Edits to a minibinder against a DUF5318 domain-containing protein

The target is a bacterial DUF5318 domain-containing protein.

Target sequence: MVDYSLARRATLQAVARGQVPLSDVCDAHPYLLRAAKFHGEPTNEPCPVCRKELLTRVSYTYGDALGEYNGRIKATRELEEMEHEIHEFRVYVVEVCQGCAWNHLALTFVLGHGRAPQRSGGRRRTRADQLTADG

Starting binder: SNEEIVEIRKERFKEIFDLFEYILKEGKKELKPELFKLMSDLYEEVEDFVKRNPKNEEGIDLLDKVFNLSHLVAILKKIFPQ

A model of the two together, with the target as the first chain:
């Protein structure tokens, strides 16, 4: 798990000092704002720029084991389901303000059930295996 | 064939994501212009492919993923800004 709070603080300090214009950090694309609205998770954290809206978090998912879902945005409920089905994938959490379009990377982490991926083309169970297994 | 074109672009998507992760994890800010160029080129190519092949479901799906990645990549403009 990687926490981007220090990078976020540095960005905000640069804005406060006039080194970076507000338009460069409040630049969430309309589609990101829409994704946050429909797939985002509300937070209790105020927007650090406008201080008038609470942030929403959008989760991007990446990993070879994801197949067709690689690069999709997923809600928390979906991440919980995927964690039990997929051995490993990465989550990139972006915070977004609907009011001023502030956005920044908040944290990254790895999810998955941690079991070894199935070998391609190999048999997992046979009748003999089932008869000798405890389960 | 259209299937080969989509597969080549899926490989480029993965390469761009790997470069994004490398820059993010290793602080290689000097590679940011290359990443942004690669991202823009892939987005334009996939968008053009979908325009010419509007019934290709894999192409449409790839465009959505490339669009999502482009937003995530753009956040690097704020991280390591110099």
């Amino acid at each position: 798990m990687v926490d981007y709070s220090l990078a976020r603080r540095a960005t905000l300090q640069a804005v406060a000092r006039g080194q970076v214009p507000l338009s460069d950090v409040c630049d969430a694309h309309p589609y990101l704002l829409r994704a946050a609205k429909f797939h985002g998770e509300p937070t209790n954290e105020p927007c650090p720029v406008c201080r008038k809206e609470l942030l929403t978090r959008v989760s991007y998912t990446y990993g070879d084991a994801l197949g067709e879902y690689n690069g999709r945005i997923k809600a928390t409920r979906e991440l919980e389901e995927m964690e039990h089905e997929i051995h490993e994938f990465r989550v990139y959490v972006v915070e977004v303000c609907q009011g001023c379009a502030w956005n920044h990377l908040a944290l990254t982490f790895v999810l998955g059930h941690g079991r070894a991926p199935q070998r391609s083309g190999g048999r997992r169970r046979t009748r003999a295996d089932q008869l000798t297994a405890d389960g | 064939s259209n299937e080969e074109i989509v597969e080549i672009r899926k490989e480029r998507f993965k390469e761009i994501f790997d470069l994004f992760e490398y820059i993010l994890k290793e602080g290689k800010k000097e590679l940011k212009p290359e990443l942004f160029k690669l991202m823009s080129d892939l987005y334009e190519e996939v968008e053009d492919f979908v325009k010419r092949n509007p019934k290709n479901e894999e192409g449409i799906d790839l465009l959505d993923k490339v669009f999502n990645l482009s937003h995530l990549v753009a956040i690097l403009k704020k991280i390591f800004p110099q």

All structures and binding effects here come from computation, not measurement.

Binder K14, on helix 1, forms a salt bridge with target D64. Would K14Y tighten or loosen the grip? Tighten it, the prediction says. The tyrosine lies against target N70, while binder K78 and I79 make new contacts, so the benefit may be partly indirect. K14Y is carried forward, and each later step is built on and compared with the best design so far.

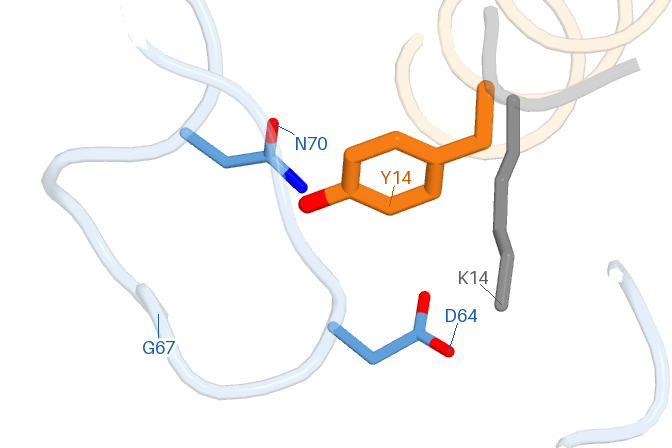
K14Y, with the old side chain gray, the new one orange, and target D64, G67 and N70 blue. Each close-up shows one of several predicted models, with close polar atoms joined by dashes; only those that persist from model to model count as bonds in the text.

Binder D18 has no lasting partner on the target. Good or bad for binding: D18N? Neither, as modelled. Asparagine finds no partner either, which may be why the charge matters little here. D18 stays.

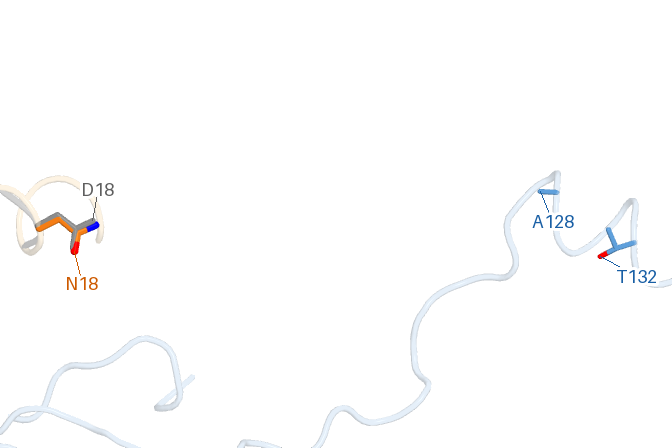
D18N, with target A128 and T132.

On helix 3, binder N68 rests against target Y60 and I73 and hydrogen-bonds to the backbone of G71. Is N68A a gain or a loss, in your view? A large predicted loss. Alanine only grazes target Y31, Y60 and G71, apparently too short to fill the space and lacking an amide for the bond.

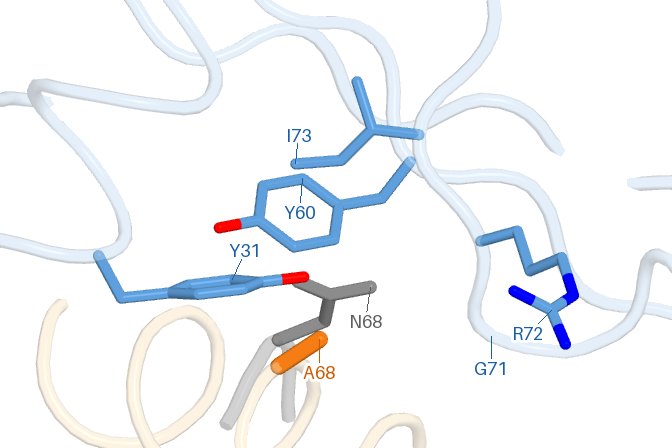
N68A, with target Y60, G71 and I73.

Binder K65 hydrogen-bonds to the backbone of target E68, close to the target's positive R72. Would K65G make the binder better? Probably not; it is predicted to be worse. Glycine scarcely reaches target Y62, N70 and G71. Losing the bond, and perhaps some helix stability, seems to outweigh any relief from repulsion.

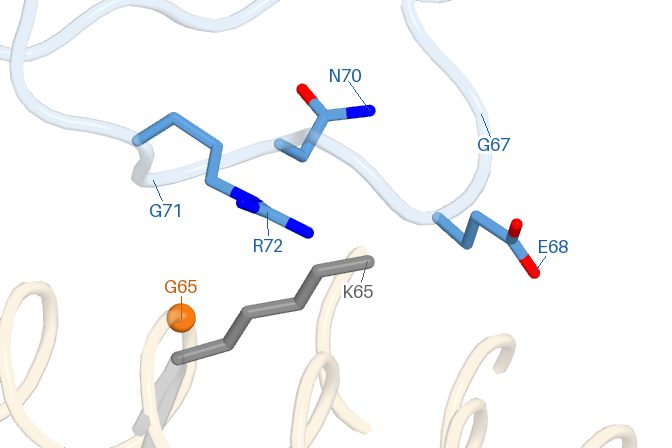
K65G, with target E68, N70 and R72.

Binder F17, on helix 1, sits against two target tyrosines, Y62 and Y92. Would F17L tighten or loosen the grip? Loosen it greatly, by prediction. Leucine keeps only the contact with Y62. Being hydrophobic is apparently not enough, and spanning both tyrosines may take the larger ring.

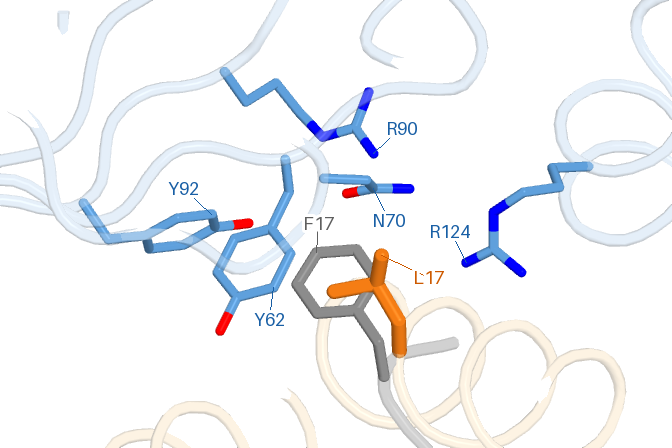
F17L, with target Y62 and Y92.

Binder E21 pairs with target R90 and hydrogen-bonds to Y92, the binder's own D64 brushes target Y31, and binder K65 bonds to target E68. Good or bad for binding: E21W/D64L/K65D? Very bad, as computed. No reliable bound arrangement emerges. Lost polar bonds could be responsible, but the blame cannot be divided among the edits.

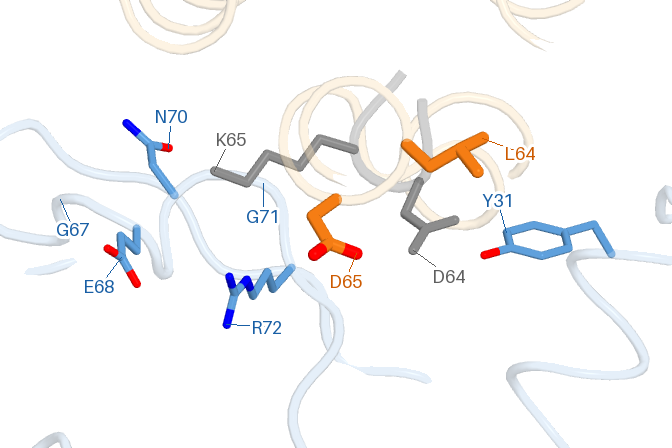
K65D and D64L laid onto the earlier design's pose, with target Y31, E68 and R72.

Binder K25, on helix 1, holds its positive charge near target R90. Would you call K25F a gain or a loss? Seemingly a gain in predicted binding. Phenylalanine settles against target R90, Y92 and T108, likely replacing repulsion with useful packing. Nearby, binder Y14, D18 and E21 pick up contacts with target Y62, while binder L69 and L72 lose theirs. K25F joins K14Y in the best design so far.

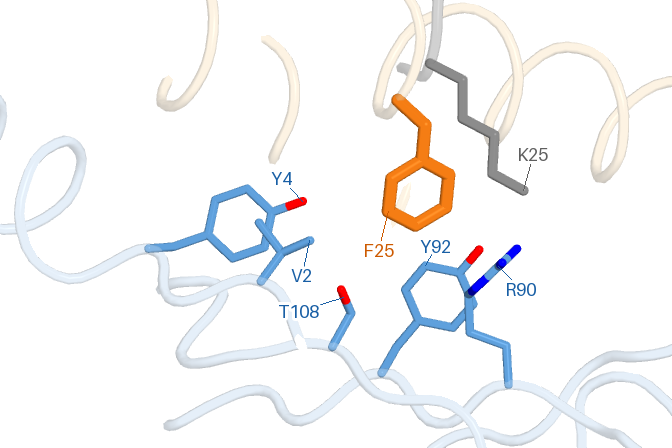
K25F, with target R90, Y92 and T108.

Binder H71, on helix 3, leans on target Y31 and L32. Would H71M make the binder better? Probably not; the computed binding is worse. Methionine holds on to L32 but loses Y31, which suggests that a flat ring suits this spot better than a flexible chain.

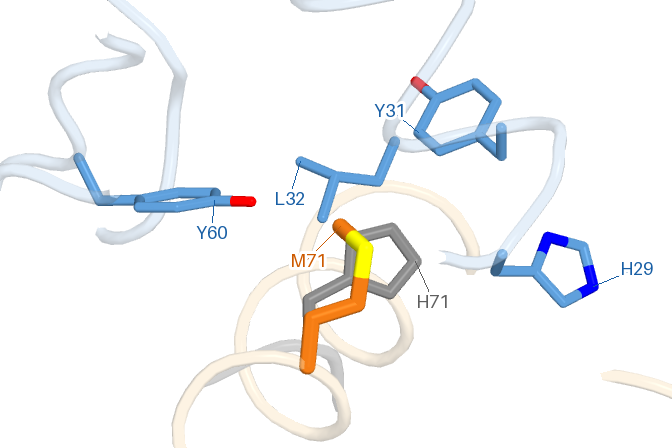
H71M, with target H29, Y31, L32 and Y60.

Binder F17 touches target Y62 and Y92, binder D18 now hydrogen-bonds to that same Y62, and binder D61 forms a salt bridge with target R72. Would F17D/D18K/D61N tighten or loosen the grip? Loosen it sharply, in the prediction. The binder can no longer be placed with confidence. A charge in place of the ring between two tyrosines is plausibly costly, though this step does not separate the edits.

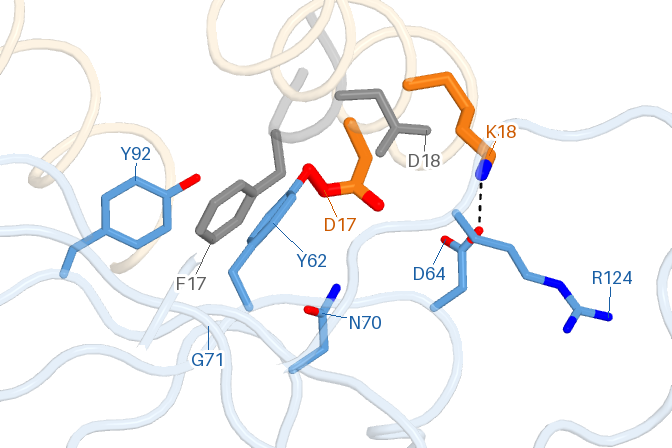
F17D and D18K, with target Y62, D64 and Y92.

Binder K10, on helix 1, makes no consistent contact with the target. Good or bad for binding: K10S? Bad, as modelled. Serine makes none either, so direct contacts do not explain the result. Target Y62 trades its contacts with binder Y14, D18 and E21 for ones with F13, L69 and L72, hinting at an indirect effect.

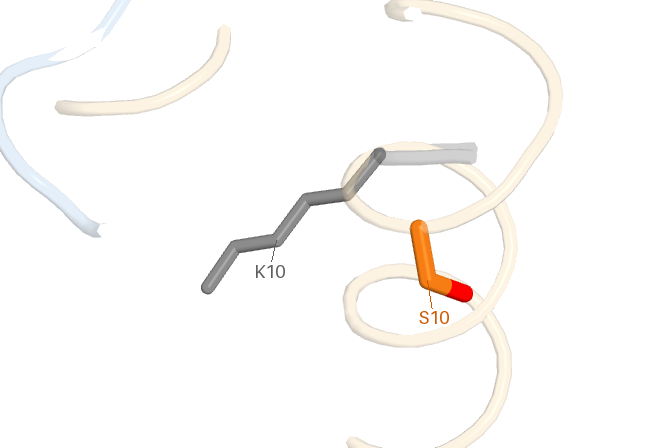
K10S, with the old binder laid onto the new pose and no target residue near enough to draw.

Binder E21 lies against target Y62 and Y92, hydrogen-bonds to Y92 and forms a salt bridge with R90. Is E21D a gain or a loss, would you say? Seemingly a loss in computed binding. Aspartate keeps the hydrogen bond but gives up the salt bridge and the packing. The charge is the same, so what is missing is probably the reach of one more carbon.

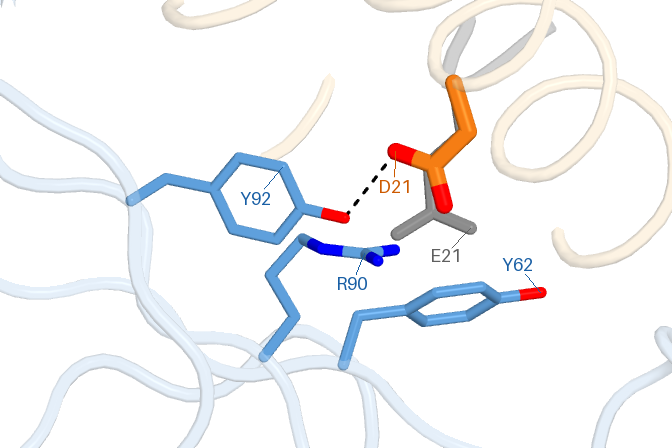
E21D, with target Y62, R90 and Y92.

Binder K65 still bonds to the backbone of target E68 and also touches N70. Would K65Y make the binder better? Probably not; it is predicted to be far worse. There is no dependable placement from which to read new contacts. Since glycine also fell short, the site may prefer a long, flexible side chain that can reach the target's backbone.

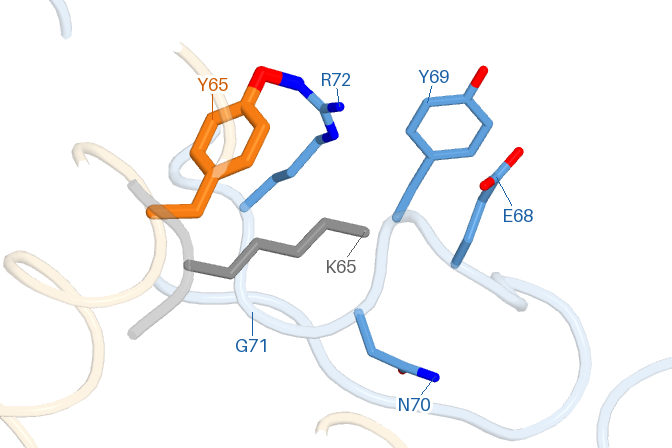
K65Y, with target E68, N70 and R72.

Binder L72, on helix 3, nestles against target Y60 and Y92. Would L72V tighten or loosen the grip? It is expected to loosen it a great deal. The modelled complex becomes too uncertain to interpret. Valine is shorter and branches next to the backbone, so it may both miss the tyrosines and suit the helix less well.

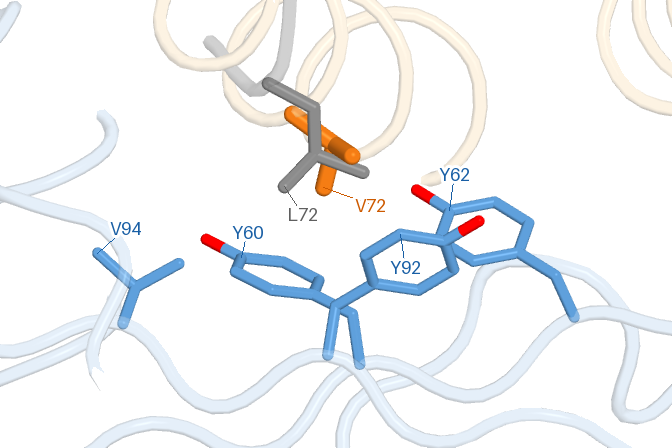
L72V, with target Y60, Y62, Y92 and V94.

Near the end of helix 3, binder K78 forms a salt bridge with target D27, hydrogen-bonds to V25 and N103, and rests against V25 and H104. Good or bad for binding: K78E? Very bad, by prediction. No trustworthy complex results. Glutamate would bring a negative charge to an aspartate and to backbone oxygens, a setting that seems suited to a positive hydrogen-bond donor.

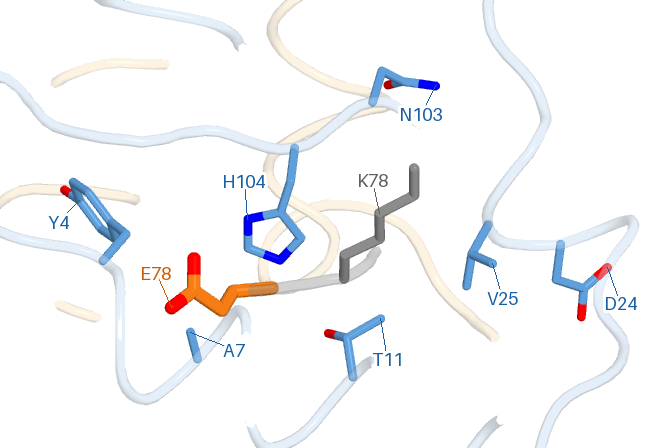
K78E laid onto the earlier design's pose, with target V25, N103 and H104.

Binder F13 touches target N70, binder K65 meets target E68 and N70, and binder F67 lies on target Y31. Is F13E/K65R/F67I a gain or a loss, in your view? A large loss, as computed. Glutamate only skims target G67 and N70, arginine bonds to the backbone of E68 and N70 while close to the positive R72, and isoleucine keeps Y31. The binder also shifts, and its F17 loses target Y92. That shift may be the cost, but it cannot be pinned on one edit.

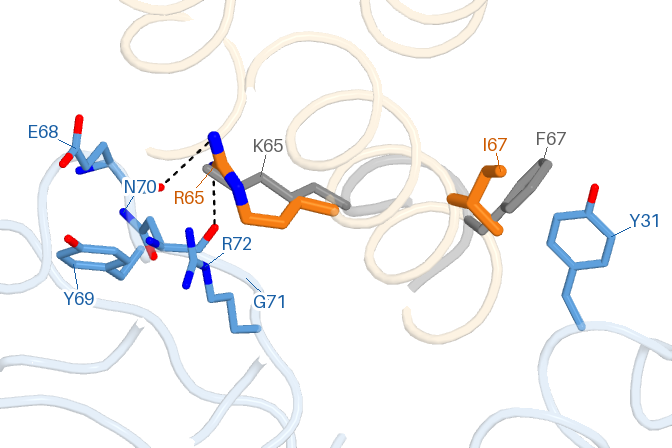
K65R and F67I, with target Y31, E68, N70 and R72.

Binder D61, on helix 3, pairs its charge with target R72. Would D61N alone make the binder better? Probably not; its modelled binding is far worse. Asparagine hardly reaches target E68 and R72, and binder Y14, D18 and E21 let go of target Y62. The old and new side chains are nearly the same size, so the negative charge is probably what matters.

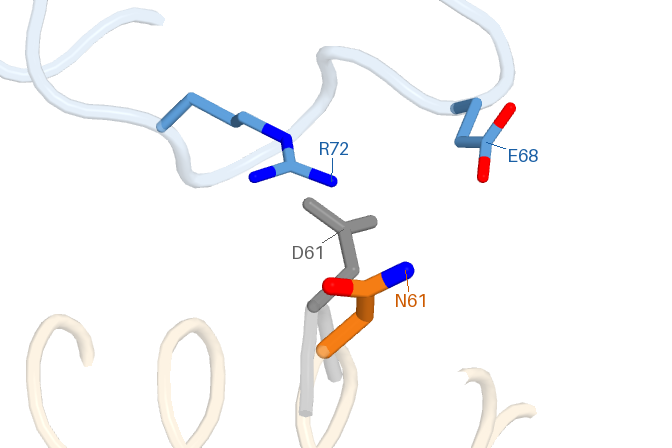
D61N, with target E68 and R72.

Binder Y14 touches target N70 and R124 and bonds through its backbone to Y62, binder F67 lies on target Y31, and binder I75 sits against target V94, H104 and L105. Would Y14K/F67I/I75Q tighten or loosen the grip? Tighten it, according to the prediction. Lysine restores the salt bridge with target D64, and isoleucine keeps the contact with Y31. Glutamine preserves the packing at position 75 and adds hydrogen bonds to target N103 and the backbone of L105, while binder H71 gains contacts with target L32 and Y60. The added bonds are a plausible reason, but no variant tests these edits singly on this design. All three are kept.

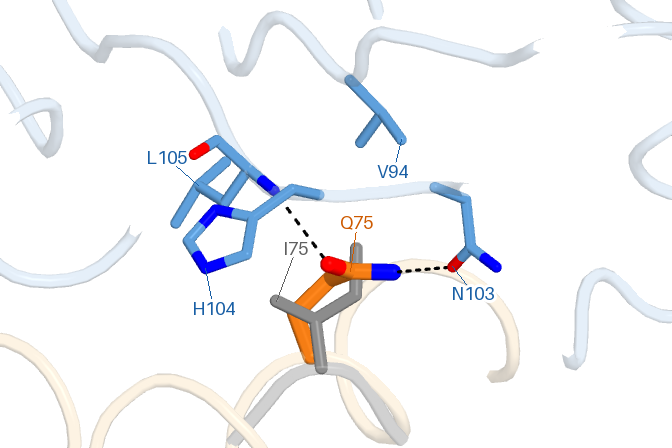
I75Q, with target V94, N103, H104 and L105.

This variant is the best overall, and its predicted binding is far better than that of the start. With position 14 back to lysine, it differs from the starting binder by K25F/F67I/I75Q.

Final binder: SNEEIVEIRKERFKEIFDLFEYILFEGKKELKPELFKLMSDLYEEVEDFVKRNPKNEEGIDLLDKVINLSHLVAQLKKIFPQ

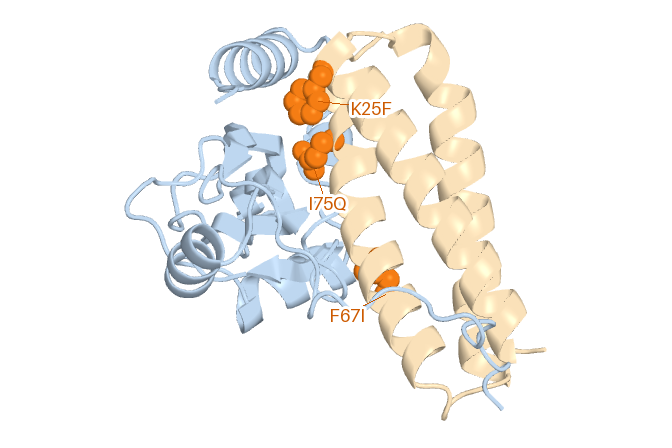
The final complex, with the target pale blue, the binder pale orange, and the side chains that differ from the start as orange spheres.

What, then, does this target want from a binder? The predictions favor large hydrophobic side chains over its tyrosines Y60, Y62 and Y92, supplied by binder F17 and L72, with binder F25 extending the patch toward target R90. They also favor matched charges with enough reach: binder E21 for target R90, binder D61 for target R72, and binder K78 for target D27. Binder K65, N68 and H71 add hydrogen bonds to the target's backbone, as does Q75, which is supported only in combination with K14 and I67.

The predictions weigh against smaller side chains at binder positions 17, 21, 68 and 72, a lysine at 25, glycine or tyrosine at 65, methionine at 71, and neutralizing D61 or reversing the charge of K78. They also favor keeping binder K10 over serine, a reminder that a residue without a target contact is not always free to change.